# Mutating a nanobody against a mycobacterial ABC transporter substrate-binding protein

The surface covered by this nanobody combined an exposed strand near the target's N terminus, a hydrophobic helical patch and a partly charged rim. The target was an ABC transporter substrate-binding protein from Mycobacterium, possibly just one domain of it. All structures and binding effects here are model predictions, not experimental findings.

Target: MTIDRSPSNASTLASADVEHAASFVTRVLGPLAAADEDTYRVATTLAVYLQENRSRARAARRLTVHPNTVSYRVNQAERILGRSIDTDTLELSVALALLPALPRLAHRHATEL

Starting nanobody: QVQLVESGGGLVQAGGSLRLSCAASGYTFGDYPMGWFRQAPGKEREGVAAMASLLGLTLYADSVKGRFTISRDKGKNTVYLQMDSLKPEDTATYYCAAADPGTFRREYQHWGQGTQVTVSS

Computed backbone of the complex, before any changes:
């Protein structure tokens, strides 16, 4: 339980200009970055799923949904992204982590609609 | 019920430093982004810095990049904003905010009451 001081003493594992981060998120997530509730549910579900090491059960518990809902939304996310999420998910994970932090920070991108 | 309380504001001369703190209660640190926003009189509220919930990913407005540093103390439910090389343009009320992705609304839902920072020339 003592490890998180090292990242906080370095203060940042990655640091970005808000506008460049918003552009990155838009590029990586495409339509998945849309601000409507239905699309945001899909993006949020995928983010938690990846954080939980692709465990539907753990993601479902964190989100307070049924595991079948997690499966359905992950499939939706793959269709929206146009790719599998089995491998090469580093950029995706970063973009999904940034997405909930961007409201009211980025002024140039319409993803906030 | 989540509450955020800012402290550490004050009056400082240009070039000086301040450290703001945001104490959270009723809220477990972890998966929620937290950020700092500011509003000067007659201006719209603007984002200053945010920490995404994953492993210290941080974001900065272009106007403060290189001068301000956001950090958190996971054990104390506290987020900090270290403000160095302060300019008169940084004068504003500073607000701490937290987002809860589990609401499935892309917003910061929880806000503090604000702390005043005044930078004299």
């Amino acid at each position: 339980m003592t490890i998180d001081r090292s990242p906080s003493n370095a203060s940042t594992l990655a640091s970005a200009d808000v506008e460049h981060a918003a552009s990155f998120v838009t590029r990586v997530l495409g339509p998945l970055a849309a601000a409507d509730e239905d699309t945001y549910r899909v993006a949020t579900t995928l983010a938690v799923y990846l954080q939980e090491n692709r465990s539907r059960a753990r993601a479902a518990r964190r989100l307070t949904v049924h595991p079948n809902t997690v499966s359905y939304r992950v499939n939706q996310a793959e269709r929206i992204l146009g790719r599998s999420i089995d491998t090469d998910t580093l950029e995706l994970s970063v973009a999904l982590a940034l997405l909930p932090a961007l409201p009211r920070l980025a002024h140039r991108h319409a993803t906030e609609l | 019920q989540v509450q955020l309380v800012e402290s550490g504001g004050g009056l400082v001369q240009a070039g000086g430093s301040l450290r703001l703190s945001c104490a959270a209660s009723g809220y477990t640190f972890g998966d929620y982004p937290m950020g700092w926003f500011r509003q000067a009189p007659g201006k719209e509220r603007e984002g200053v810095a945010a920490m995404a919930s994953l492993l210290g990913l941080t974001l900065y407005a272009d106007s403060v990049k290189g001068r301000f540093t956001i950090s958190r103390d996971k054990g104390k439910n506290t987020v900090y904003l270290q403000m160095d090389s302060l300019k008169p343009e940084d004068t504003a009320t500073y607000y701490c905010a937290a987002a809860d992705p589990g609401t499935f609304r892309r917003e910061y839902q929880h806000w503090g009451q604000g702390t005043q920072v005044t930078v004299s020339s």

Numbering is sequential along each chain, without an antibody scheme. Each mutant was made from, and compared with, the template, meaning the best design so far.

## R to Q at position 105 and R to K at position 106

The modelled interface deteriorated sharply. In the template's CDR3, R105 formed a salt bridge with target E37, while R106 hydrogen-bonded to the backbone of target A33 and lay against A35, Y40, L99 and P103. Glutamine lacks the charge and lysine the flat guanidinium group, but the mutant had no reliable pose to show which mattered.

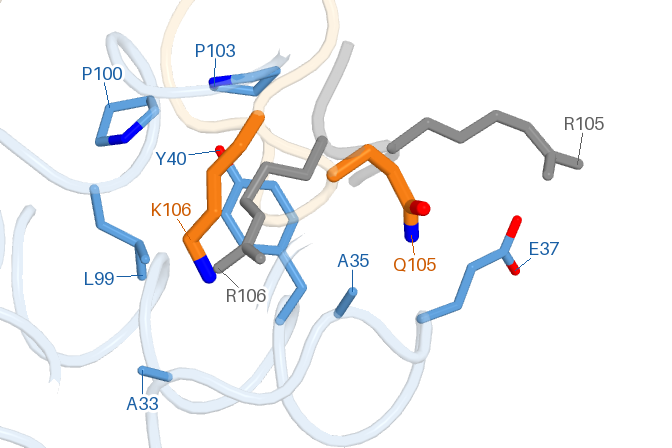
R105Q and R106K overlaid on the template pose near target A33, E37 and Y40, with old side chains gray, new ones orange and target residues blue. The close-ups each come from a single predicted structure, whose polar contacts are dashed; only those that persist from model to model count as bonds in the text.

## L to F at position 59

This mutation was predicted to be strongly deleterious. L59, in CDR2, had nestled against target A16, L98 and L105. Phenylalanine is also hydrophobic, so the loss of a dependable pose suggested that its rigid ring fitted poorly.

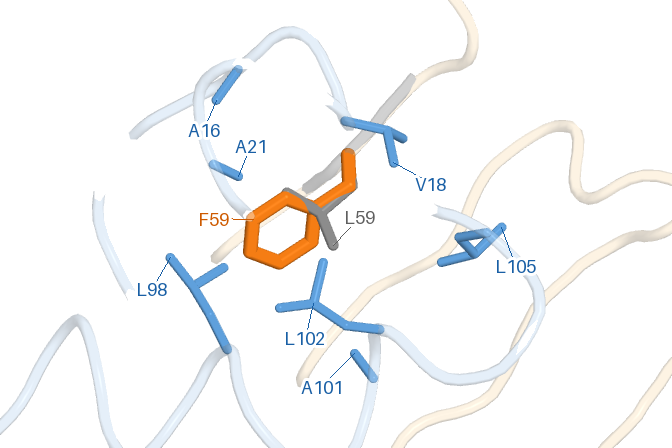
L59F overlaid on the template pose near target A16, L98 and L105.

## D to I at position 31 and L to I at position 54

Predicted affinity decreased steeply. D31, in CDR1, had only grazed target R62, and L54, in CDR2, had no consistent partner. Such sparse contacts did not explain why the mutant could not be placed reliably.

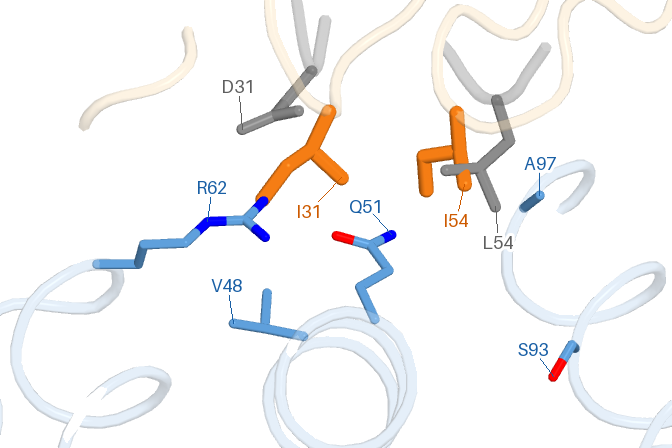
D31I and L54I overlaid on the template pose near target Q51, R62 and A97.

## R to K at position 105 and Y to F at position 108

The mutant ranked far lower, and its pose was uncertain. Y108, in CDR3, had rested on target A101 and P103 and hydrogen-bonded to the A101 backbone. Phenylalanine lacks its hydroxyl, while lysine offers target E37 a different salt-bridge geometry, so either mutation could have contributed.

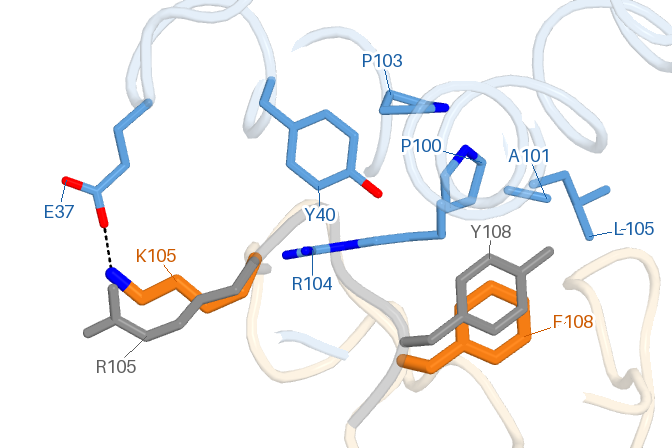
R105K and Y108F with target E37, A101 and P103.

## F to L at position 104

The result was a large predicted loss. The CDR3 ring had lain against target R41, T44 and L63. Leucine may have matched that partly polar surface poorly, though no trustworthy pose emerged to check this.

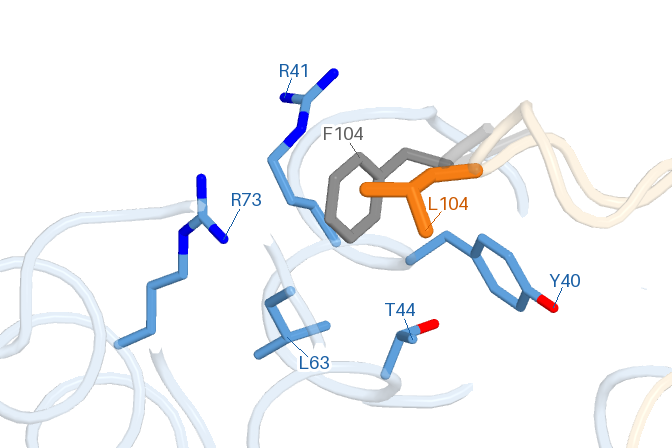
F104L with target R41, T44 and L63.

## T to I at position 58 and Y to F at position 108

This pair was predicted to be highly deleterious and left the binding mode unresolved. T58, in CDR2, had paired its backbone with target A14 and A16 and hydrogen-bonded to S15. Both mutations removed a hydroxyl from the interface, a plausible cost that could not be assigned to either.

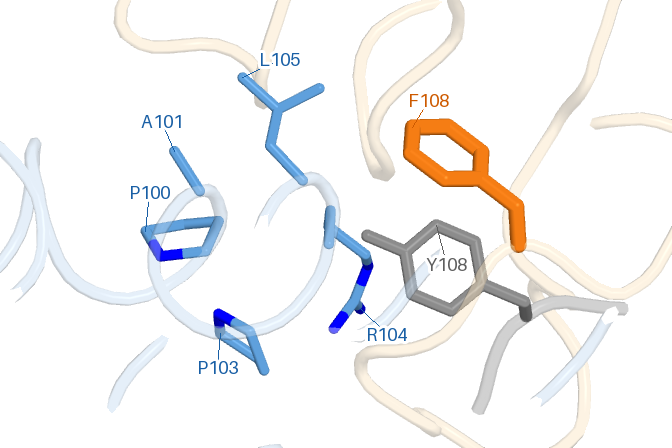
Y108F with target P100, A101 and P103.

## L to F at position 54 and R to S at position 105

Predicted affinity decreased greatly, with no convincing pose. Serine is too short and uncharged to replace the salt bridge to target E37. The ring added bulk where L54 had made no regular contact, and its share of the effect was unknown.

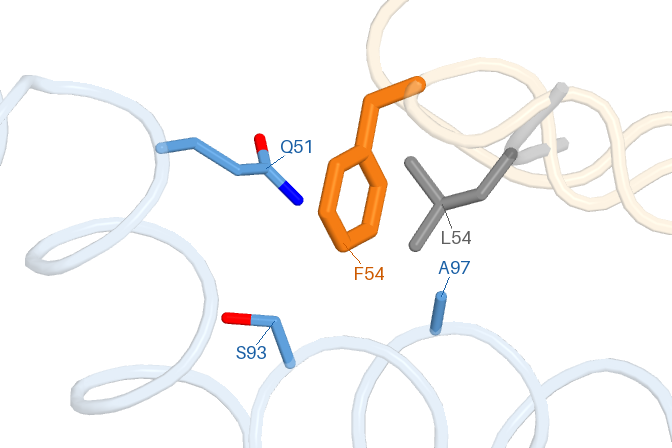
L54F with target Q51, S93 and A97.

## T to Y at position 58 and R to M at position 106

The mutant ranked much lower and could not be positioned with confidence. Methionine can mimic arginine's hydrocarbon stem, but its side chain cannot donate a hydrogen bond to target A33. Tyrosine may also have crowded the strand pairing.

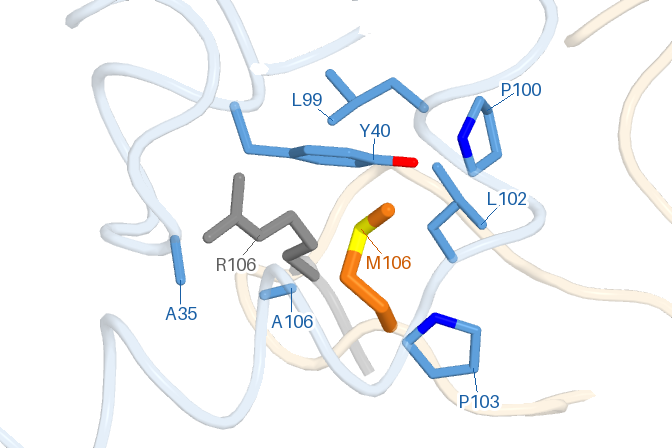
R106M with target A35, Y40, L99 and P103.

## L to M at position 59

A large predicted loss followed, again without a settled pose. Methionine is close to leucine in size but unbranched and more flexible. Together with the phenylalanine result, this suggested that the site beside target L98 and L105 selected for shape as well as hydrophobicity.

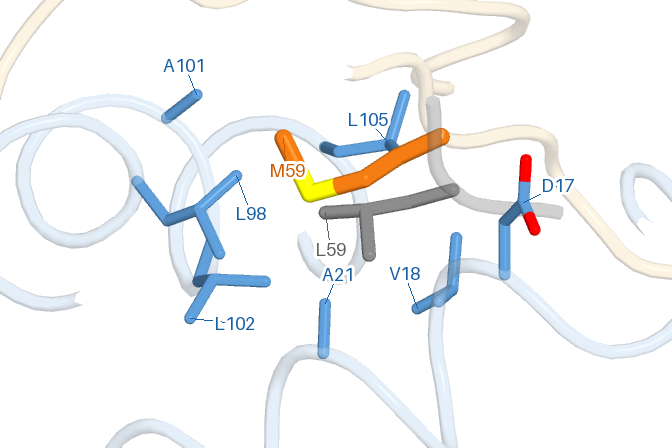
L59M with target V18, L98 and L105.

## A to V at position 52

The modelled interface improved, and this mutant became the template. A52, in CDR2, had brushed target A97 and A101, and valine also brushed L98. Nearby, binder L55 gained contacts with target V94, A97 and L98. The extra methyl groups may therefore have acted indirectly, settling the loop onto the hydrophobic helix.

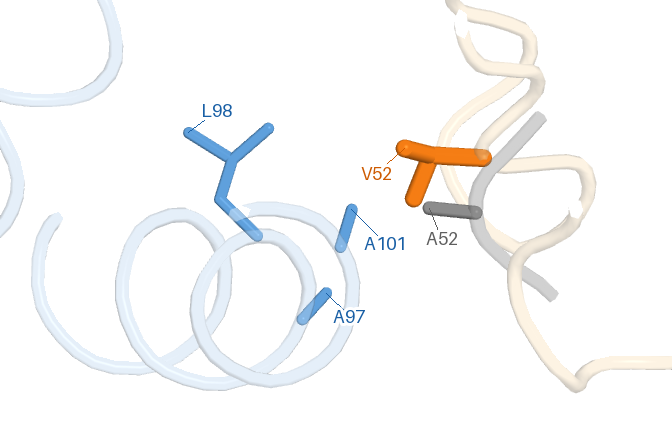
A52V with target A97, L98 and A101.

## L to W at position 57 and L to T at position 59

The modelled interface deteriorated badly, leaving no credible pose. L57, in CDR2, had lain along target A14 and S15, where tryptophan would need more room. Threonine at 59 put a shorter, polar side chain into a hydrophobic site. Either could have been costly.

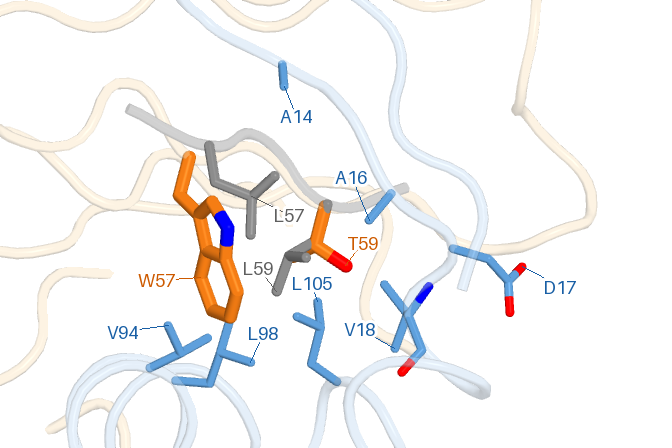
L57W and L59T overlaid on the template pose near target A14, L98 and L105.

## T to S at position 58 and F to Y at position 104

This pair was predicted to be beneficial, and both mutations joined V52 in the template. S58 kept the backbone pairing with target A14 and A16, but lost threonine's contact with L13 and an additional hydrogen bond to A14. Y104 stayed against target R41 and T44, left L63 and hydrogen-bonded to R73. That bond might have helped, although neither mutation was tested alone.

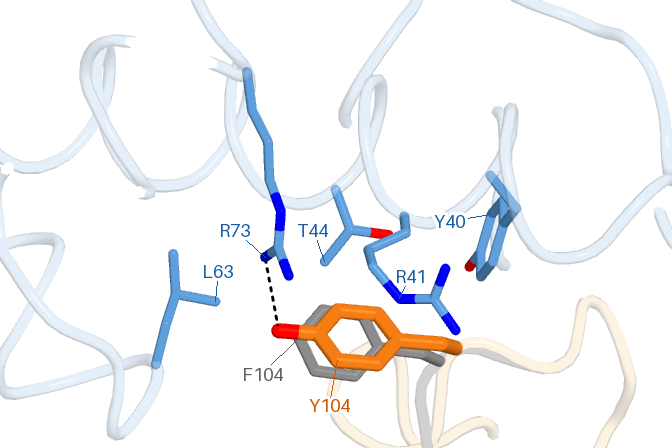
F104Y with target R41, T44 and R73.

## S to R at position 58 and P to E at position 101

The mutant ranked far lower. R58 preserved the strand pairing and reached target L13. In CDR3, E101 traded proline's contact with target P100 for a salt bridge to R62, while binder Y32 and L54 gained contacts. These additions did not explain the outcome, though losing proline's rigidity might have loosened the loop.

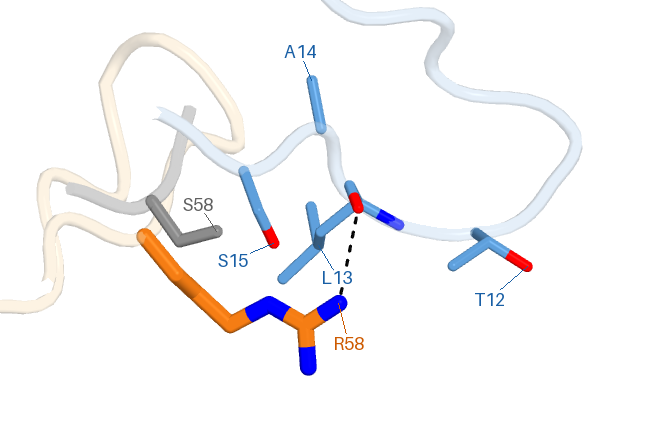
S58R with target L13, A14 and S15.

## L to F at position 54 and Y to N at position 104

Predicted affinity decreased markedly, and the pose became unreliable. L54 had only skimmed target Q51 and A97. Asparagine was probably too short to retain tyrosine's bond to target R73, but the accompanying ring at 54 prevented a clean interpretation.

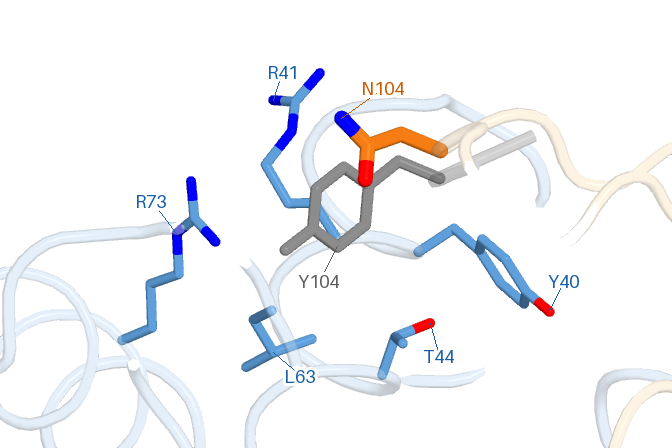
Y104N with target R41, T44 and R73.

## S to G at position 58 and Y to T at position 104

The outcome was a predicted gain, and both mutations entered the template. G58 kept the backbone bonds to target A14 and A16, which need no side chain. T104 touched only target R41, so neither the ring nor the R73 bond was essential. Binder P101 left target P100, while binder L54, L57 and L59 gained contacts with target A97, A16 and V18, respectively. The smaller residues may together have let CDR2 sit closer.

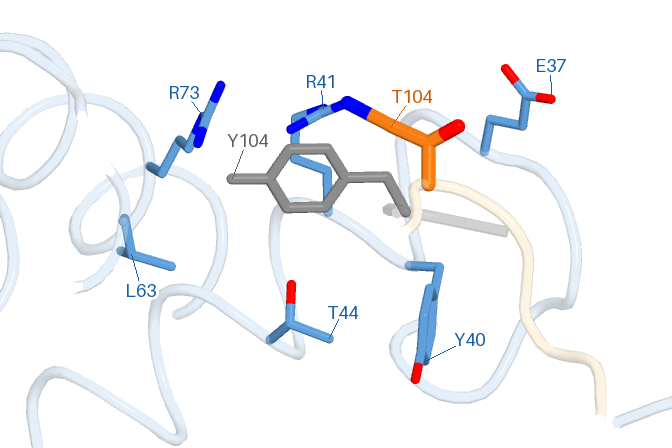
Y104T with target R41, T44 and R73.

## L to I at position 55 and R to G at position 106

This combination was predicted to be severely deleterious. I55 held target A97 and L98 but lost V94. G106 gave up arginine's backbone bonds to target A33 and L113 and nearly all its packing. Binder R105 shifted from target E37 to A33 and Y40, apparently a poor substitute, and binder L59 lost target V18 and L105.

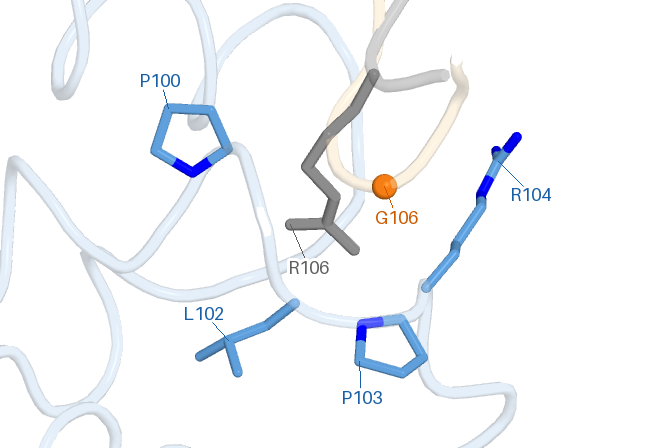
R106G near target L102, P103 and R104, with the template overlaid on the new pose.

## L to F at position 54 and E to S at position 107

The modelled interface deteriorated substantially. F54 added target Q51 to the existing A97 contact, but S107, in CDR3, lost glutamate's salt bridge to target R104. Binder F37 also left that arginine, and binder L59 lost target V18 and L105. Either the added bulk or the missing charge may have shifted the nanobody.

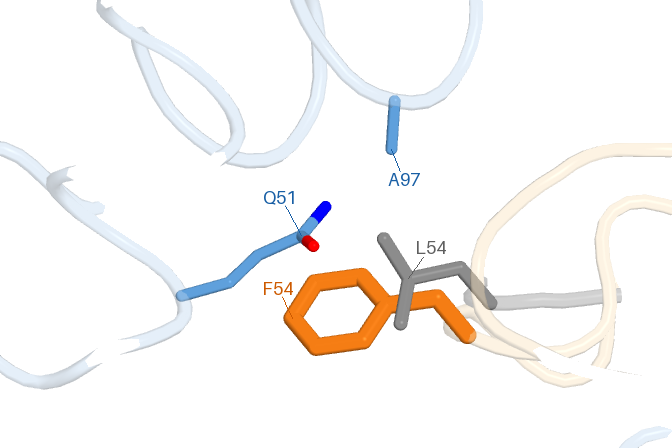
L54F with target Q51 and A97.

## L to Y at position 59 and E to R at position 107

The mutant ranked much lower and lacked a dependable pose. L59 had fitted among target V18, A21, L98 and L105, where tyrosine introduced bulk and a hydroxyl. Arginine at 107 replaced an attraction to target R104 with a likely repulsion.

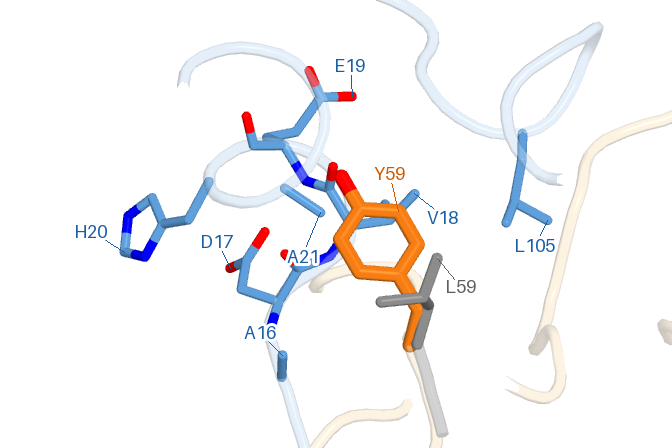
L59Y overlaid on the template pose near target V18, A21 and L105.

## The final design and the target's preferences

The best design carried A to V at position 52, T to G at position 58 and F to T at position 104. It ranked far higher than the start, with a moderately confident predicted interface.

Final nanobody: QVQLVESGGGLVQAGGSLRLSCAASGYTFGDYPMGWFRQAPGKEREGVAAMVSLLGLGLYADSVKGRFTISRDKGKNTVYLQMDSLKPEDTATYYCAAADPGTTRREYQHWGQGTQVTVSS

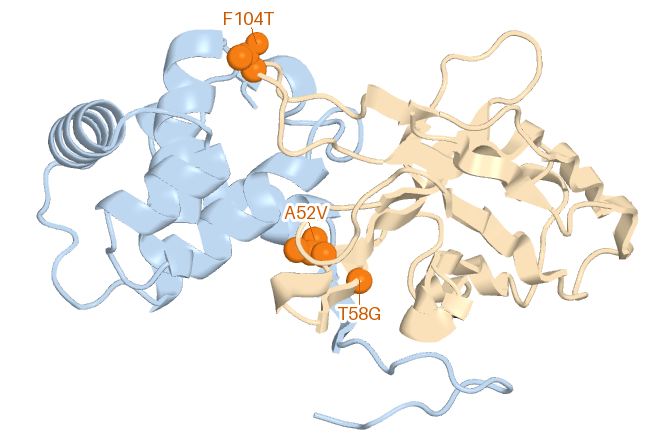
The final complex, with the target pale blue, the binder pale orange and side chains that differ from the start as orange spheres.

The predictions favored backbone pairing of binder positions 56, 58 and 60 with target A14, A16 and V18, with a small residue at 58. On the hydrophobic patch around target V94, A97, L98 and L105, they favored valine at binder position 52 and leucines at 55 and 59. Position 59 was demanding, since even methionine gave a large predicted loss.

In CDR3, the favored residues were R105 beside target E37, R106 bonded to the backbone of target A33 and L113, E107 opposite target R104, and Y108 on target A101. Binder position 104 accepted tyrosine or threonine in paired mutants, but leucine alone fared poorly.

The predictions argued against replacing L59, adding bulk at 54 or 58, and removing the CDR3 charges or the Y108 hydroxyl. Only the first of these cautions was supported by single mutants, so the others remained less certain.